Tuning a minibinder against a cyanobacterial STAS domain

The binder covers a patch of helices and adjoining loops on a STAS domain-containing protein from Cyanobacteriota. This surface mixes hydrophobic side chains with serines, asparagines and charged residues, mostly basic ones.

Target sequence: MNFQEIKGEDYSVQYIPESVTVKLQGELSLTGSADYAPIAQLLSEIAELNPPTITLDLKKLEFLNSSGISMLSKFAISVRKKNQIKLAVVGSDEIAWQRKSLQNLLKLCPNLQLTLE

The binder has 70 residues and three helices.

Starting design: SRAEDIRREKEFAEGMNRRDLNILKTWLQLHLVNIARRLKQGKITQAQYEMFKGEFEEIIFLIDVAKSEM

A model of the two together, with the target as the first chain:
């Protein structure tokens, strides 16, 4: 898969194939699961390549609404079930919501590697 | 309708067990606290706060319904 970008007024999602990294940036507050479907599909397509590691780079993700949390939770659970893919999550110590919230993602996917920078 | 609500709940909970739903509910409840803080800090408006709060409460409701059907 090649580089891809999904963007809106206040957010962007980028797939960087050289490092199998998905960067989520800005304020993700899309309305409902239907609006998140392109992002969920991108994540699913990357997982279907069965890479050894998928990295979620959240260092510039300032806000994530309930549908976004649900979408990421479902992705983490799907990776947990595959058991062949390592999920690495990189967050920011400077973004207050991430410190506690990303621990819940680790609970959903215990093999996940969480790094706060 | 009731049939649409049941369909939405089943689609939402697909692939999640009770433990997963409990973790997700806890995560969403943490964000209710976060949006209240963002309102106090002036980072969001009252209208934005009410919209986000409603969205978080709707998903929490779907989680509670999904758990009751297990």
């Amino acid at each position: 898969m090649n580089f891809q970008e999904i963007k809106g007024e206040d957010y962007s999602v980028q797939y960087i194939p050289e490092s199998v990294t998905v960067k989520l940036q800005g304020e993700l507050s899309l309305t409902g699961s239907a609006d998140y479907a392109p992002i969920a599909q991108l994540l699913s397509e990357i997982a279907e390549l069965n890479p050894p590691t998928i990295t979620l780079d959240l260092k510039k993700l300032e806000f994530l609404n309930s549908s976004g949390i649900s979408m990421l939770s479902k992705f983490a659970i799907s990776v947990r079930k595959k058991n062949q893919i390592k999920l690495a999550v990189v967050g920011s110590d400077e973004i207050a919501w991430q410190r506690k919230s990303l621990q819940n993602l680790l609970k959903l996917c215990p093999n996940l590697q969480l790094t706060l920078e | 309708s009731r049939a649409e609500d049941i369909r939405r709940e089943k689609e939402f909970a697909e692939g999640m067990n009770r433990r997963d739903l409990n973790i997700l509910k806890t995560w969403l409840q943490l964000h209710l606290v976060n949006i209240a803080r963002r309102l106090k800090q002036g980072k969001i408006t009252q209208a934005q706060y009410e919209m986000f709060k409603g969205e978080f409460e709707e998903i929490i409701f779907l989680i509670d319904v999904a758990k009751s059907e297990m």

All structures and binding effects here are computed, not measured. Each variant is made from the best design so far and compared with it.

Problem: What does R37→L, in the binder's second helix, do?

Solution: Predicted binding is essentially unchanged. The arginine only grazes target A96 and W97, and leucine finds no steady partner, so little seems at stake. R37 stays.

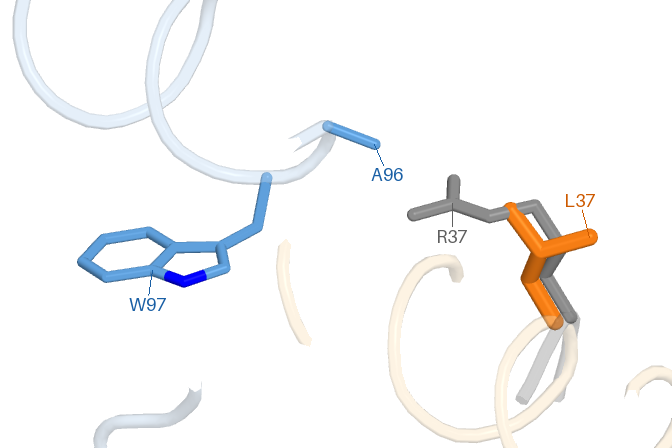
R37→L near target A96 and W97, with the old side chain gray, the new one orange and target residues blue. These views use one predicted model apiece and draw its polar contacts as dashes; the description keeps to bonds found in a majority of the models.

Problem: How does I23→V, in the same helix, fare?

Solution: It scores about level with the start and is not kept. Valine, one carbon smaller, still rests against target N104, K107 and L108. Elsewhere, binder D5 gains contacts while M16 and D20 lose target I77.

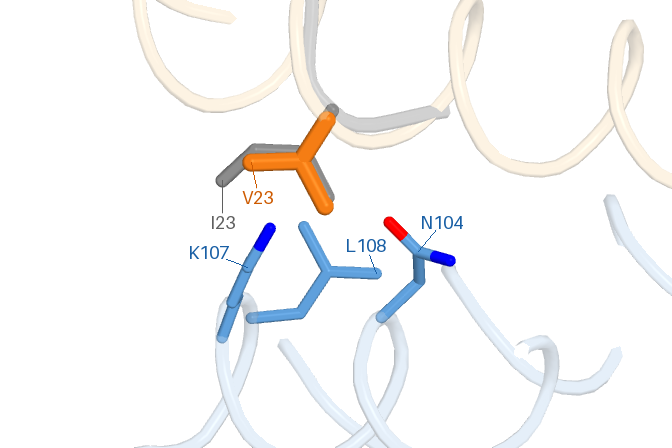
I23→V with target N104, K107 and L108.

Problem: What follows from N17→M + H31→L, in the binder's first loop and second helix?

Solution: Predicted binding is far weaker, and both mutations are dropped. Originally, binder N17 brushes target R80, while H31 lies against target I69 and W97 and hydrogen-bonds to S101. The variant cannot be placed reliably on the target, so contacts cannot assign the blame.

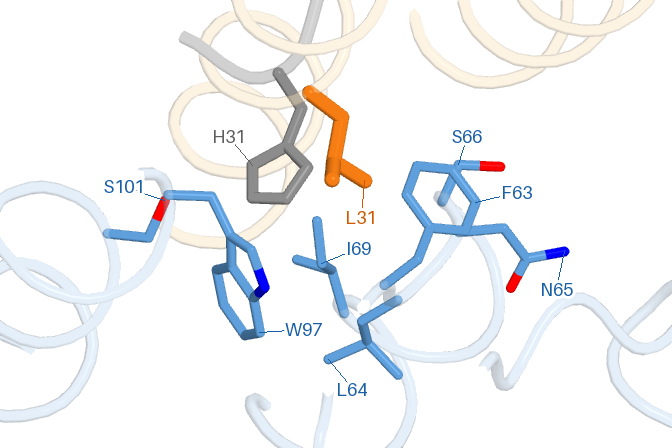
H31→L, laid onto the earlier design's pose, with target residues including I69, W97 and S101.

Problem: What about F12→Q, in the first helix?

Solution: This variant scores far below the start, so F12 stays. The backbone hydrogen bond with target K74 disappears, glutamine makes no lasting contact, and the binder shifts. A hydrophobic side chain may help hold this segment in place.

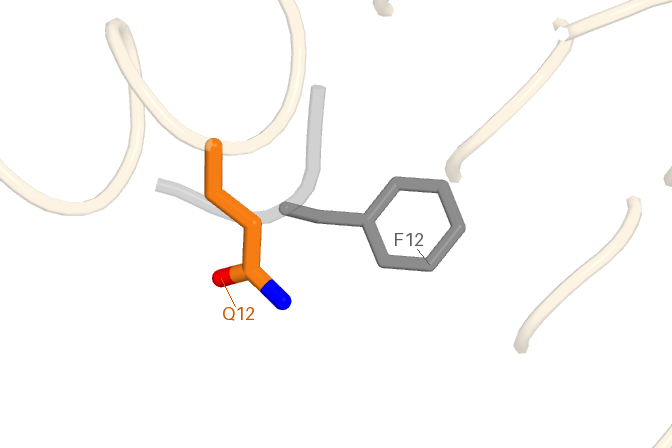
F12→Q, with the old binder laid onto the new pose.

Problem: How does F52→Y + I59→K, in the third helix, compare?

Solution: Predicted binding is stronger, making this the best design so far. Tyrosine preserves the ring's packing against target S29 and F63. Lysine still lies along target S66 and adds a hydrogen bond to S67, while binder F12 gains target S70. An amine plausibly suits these serines better than isoleucine's hydrocarbon, though neither mutation is tested alone.

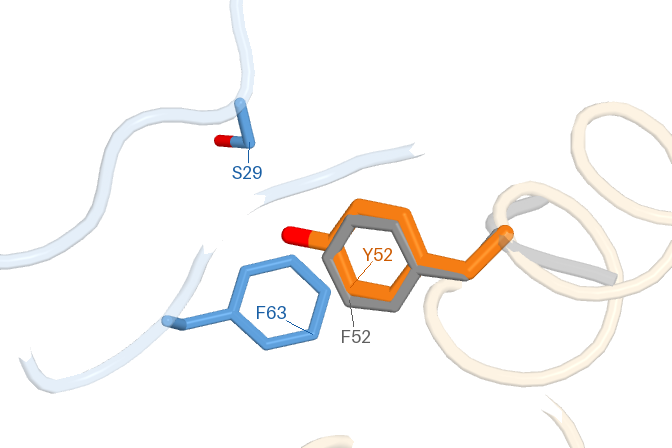
F52→Y with target S29 and F63.

Problem: What is the effect of F56→W + K59→A, also in the third helix?

Solution: Predicted binding is reduced, and the pair is discarded. Tryptophan retains target N65, S66 and I69 and adds L64, but alanine loses the bond to target S67 and scarcely reaches S66. Binder Y52 also loses target S29. The missing lysine, the bulkier ring or both could be responsible.

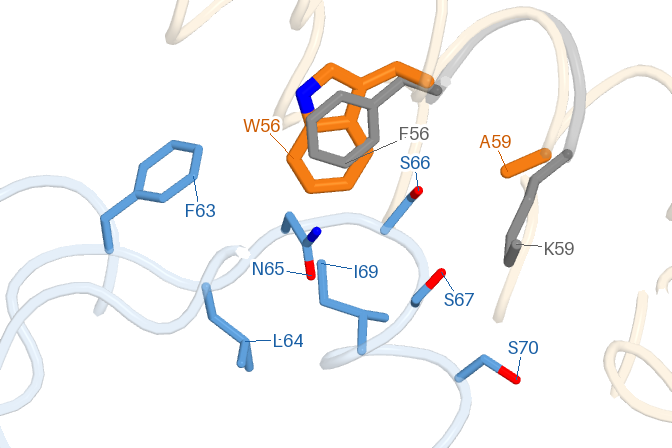
F56→W + K59→A with target residues including L64, N65, S66, S67 and I69.

Problem: And F56→A alone?

Solution: It scores above the best design so far and is carried forward. Alanine gives up packing against target N65, S66 and I69, merely skimming S66. Binder H31 leaves target W97 and S101 and settles against F63, N65 and S66. Removing the ring may make room for the histidine there.

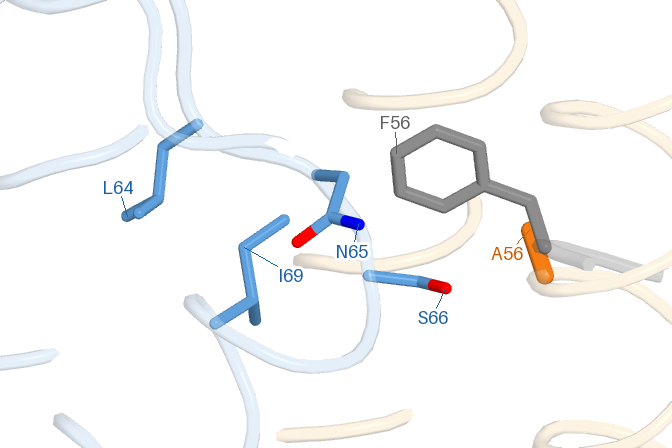
F56→A with target L64, N65, S66 and I69.

Problem: What does E9→A do in the first helix?

Solution: Predicted binding is improved, and A9 is kept. Neither residue has a steady target contact, so the interface offers no explanation. Alanine's preference for helices might contribute.

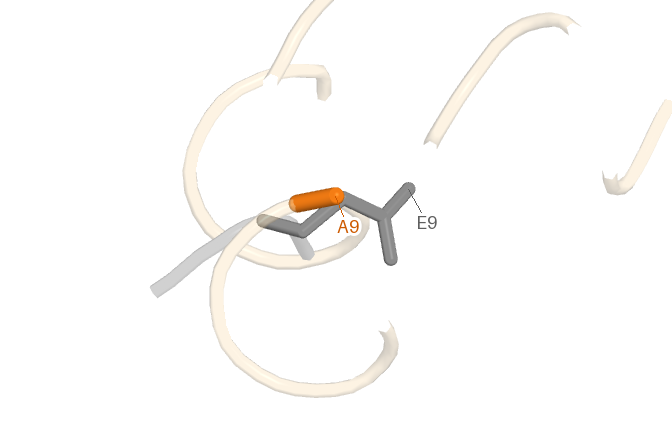
E9→A, with no target residue close enough to draw.

Problem: How does the loop mutation N17→Y fare?

Solution: Predicted binding hardly moves, and N17 remains. Like asparagine, tyrosine only brushes target R80, so its larger surface apparently goes unused.

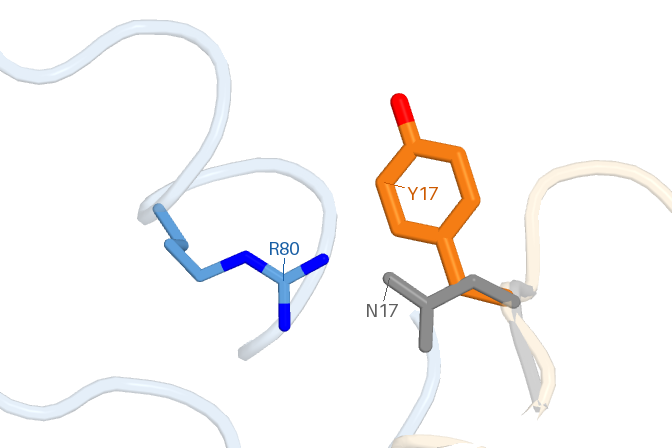
N17→Y beside target R80.

Problem: What happens with W27→V, in the second helix?

Solution: The variant scores about the same, and W27 stays. Valine keeps contact with target I69, S101 and L105 but loses N104 and the hydrogen bond to S101. Binder I23 also loses target N104. The remaining hydrophobic packing may be sufficient.

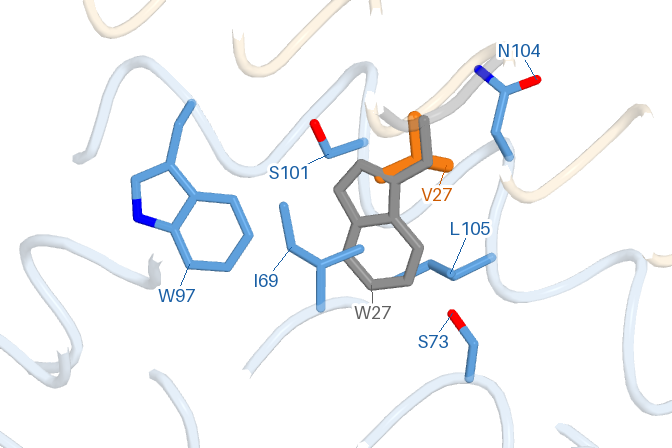
W27→V with target residues including I69, S101, N104 and L105.

Problem: Does R19→K, early in the second helix, change anything?

Solution: Predicted binding is about unchanged, so R19 is retained. Arginine hydrogen-bonds to the backbone of target K107, whereas lysine has no regular partner. That bond seems to contribute little.

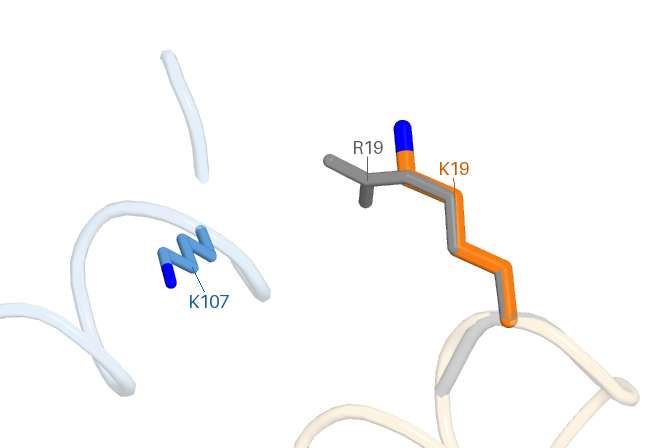
R19→K beside target K107.

Problem: Where does Y52→T + E55→Y, in the third helix, rank?

Solution: It roughly ties with the best design so far and is not adopted. Threonine gives up packing against target S29, F63 and N65, just grazing F63. Binder Y55 settles against target T31, which glutamate hardly reached. The changes may offset each other, or both may be minor.

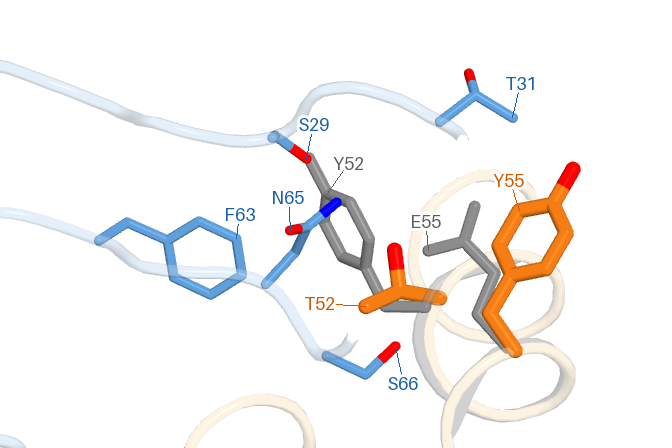
Y52→T + E55→Y with target S29, T31, F63, N65 and S66.

Problem: Back in the first helix, what does F12→I do?

Solution: Predicted binding holds steady, and F12 stays. Isoleucine loses target S70 but preserves the backbone hydrogen bond with K74, to which binder E11 now also bonds. Set beside the glutamine result, this suggests that hydrophobic character matters more here than an aromatic ring.

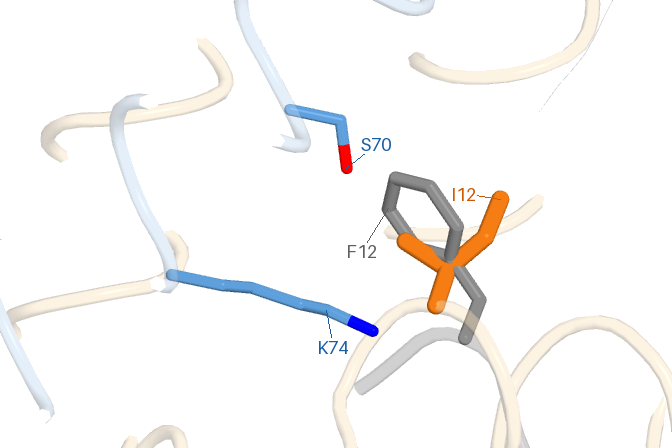
F12→I with target S70 and K74.

Problem: What comes of R38→A, in the second helix?

Solution: There is no clear change in predicted binding, and R38 remains. Alanine loses both the salt bridge to target E27 and the packing against F63. The contacts do not explain this tolerance, although salt bridges exposed to water often add little.

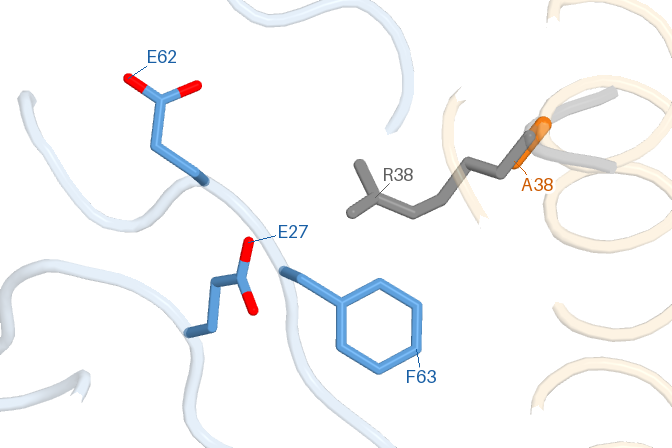
R38→A with target E27, E62 and F63.

Problem: How does L24→Y + Y52→E, spanning the second and third helices, compare?

Solution: Predicted binding is weaker, and neither mutation is kept. Binder Y24 presses against target I69 and S70, which leucine only skimmed, and hydrogen-bonds to S70, while binder F12 loses that serine. Glutamate abandons the packing against target S29, F63 and N65. Since the variant with threonine at binder position 52 holds level, a charge near target F63 or crowding by binder Y24 seems likelier than ring loss alone.

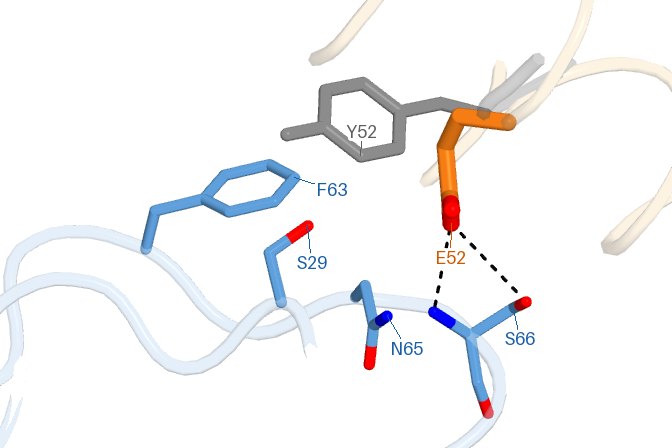
Y52→E with target S29, F63, N65 and S66.

Problem: What does H31→L, in the second helix, do by itself?

Solution: It scores on a par with the best design so far, which stands. Leucine covers the same target residues, F63, N65, S66 and I69, suggesting that fit matters more than polarity here. This does not convict N17→M in the earlier pair, because binder H31 had different contacts in that design.

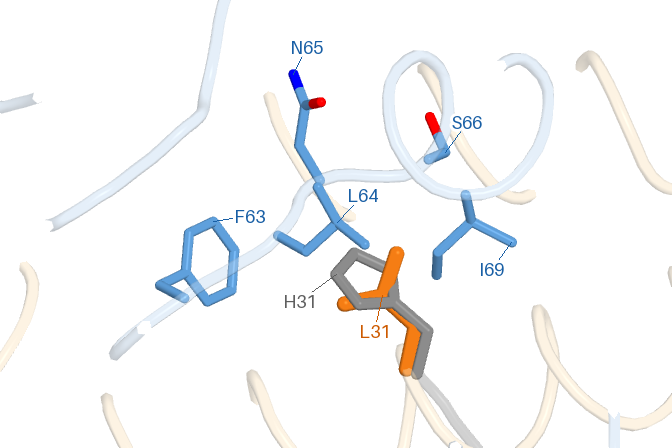
H31→L with target F63, L64, N65, S66 and I69.

The best design overall carries E9→A + F52→Y + F56→A + I59→K. Its predicted binding is far stronger than the start's, and its interface is modelled with confidence.

Final design: SRAEDIRRAKEFAEGMNRRDLNILKTWLQLHLVNIARRLKQGKITQAQYEMYKGEAEEKIFLIDVAKSEM

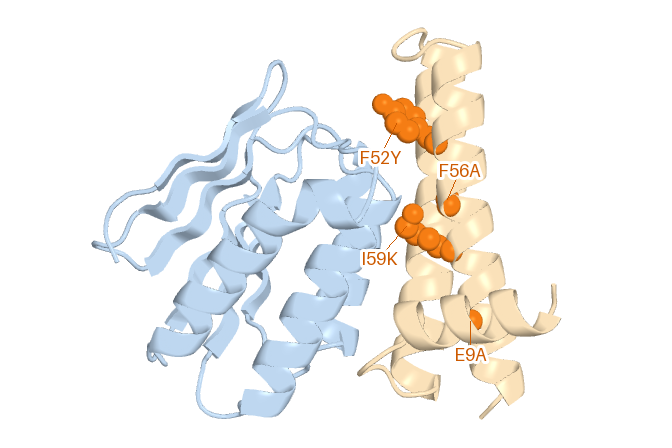
The final complex, with the target pale blue, the binder pale orange and side chains that differ from the start as orange spheres.

The predictions favor a largely hydrophobic binder face, with positions 23 and 27 against target I69, L105 and L108, and positions 31, 35 and 52 around target F63. Valine is tolerated at 23 or 27, as is leucine at 31 in the final design. Binder M16 and D20 cover target I77, and D20 pairs with target R80, though neither position is varied.

On the binder, the predictions also favor a hydrophobic residue at 12, alanine at 9 and 56, and, together with Y52, a lysine at 59 that hydrogen-bonds to target S66 and S67. The arginines at binder positions 19 and 38 appear individually replaceable. The changes to avoid are glutamine at 12, a large ring at 56 and, less certainly, glutamate at 52 or extra bulk at 24.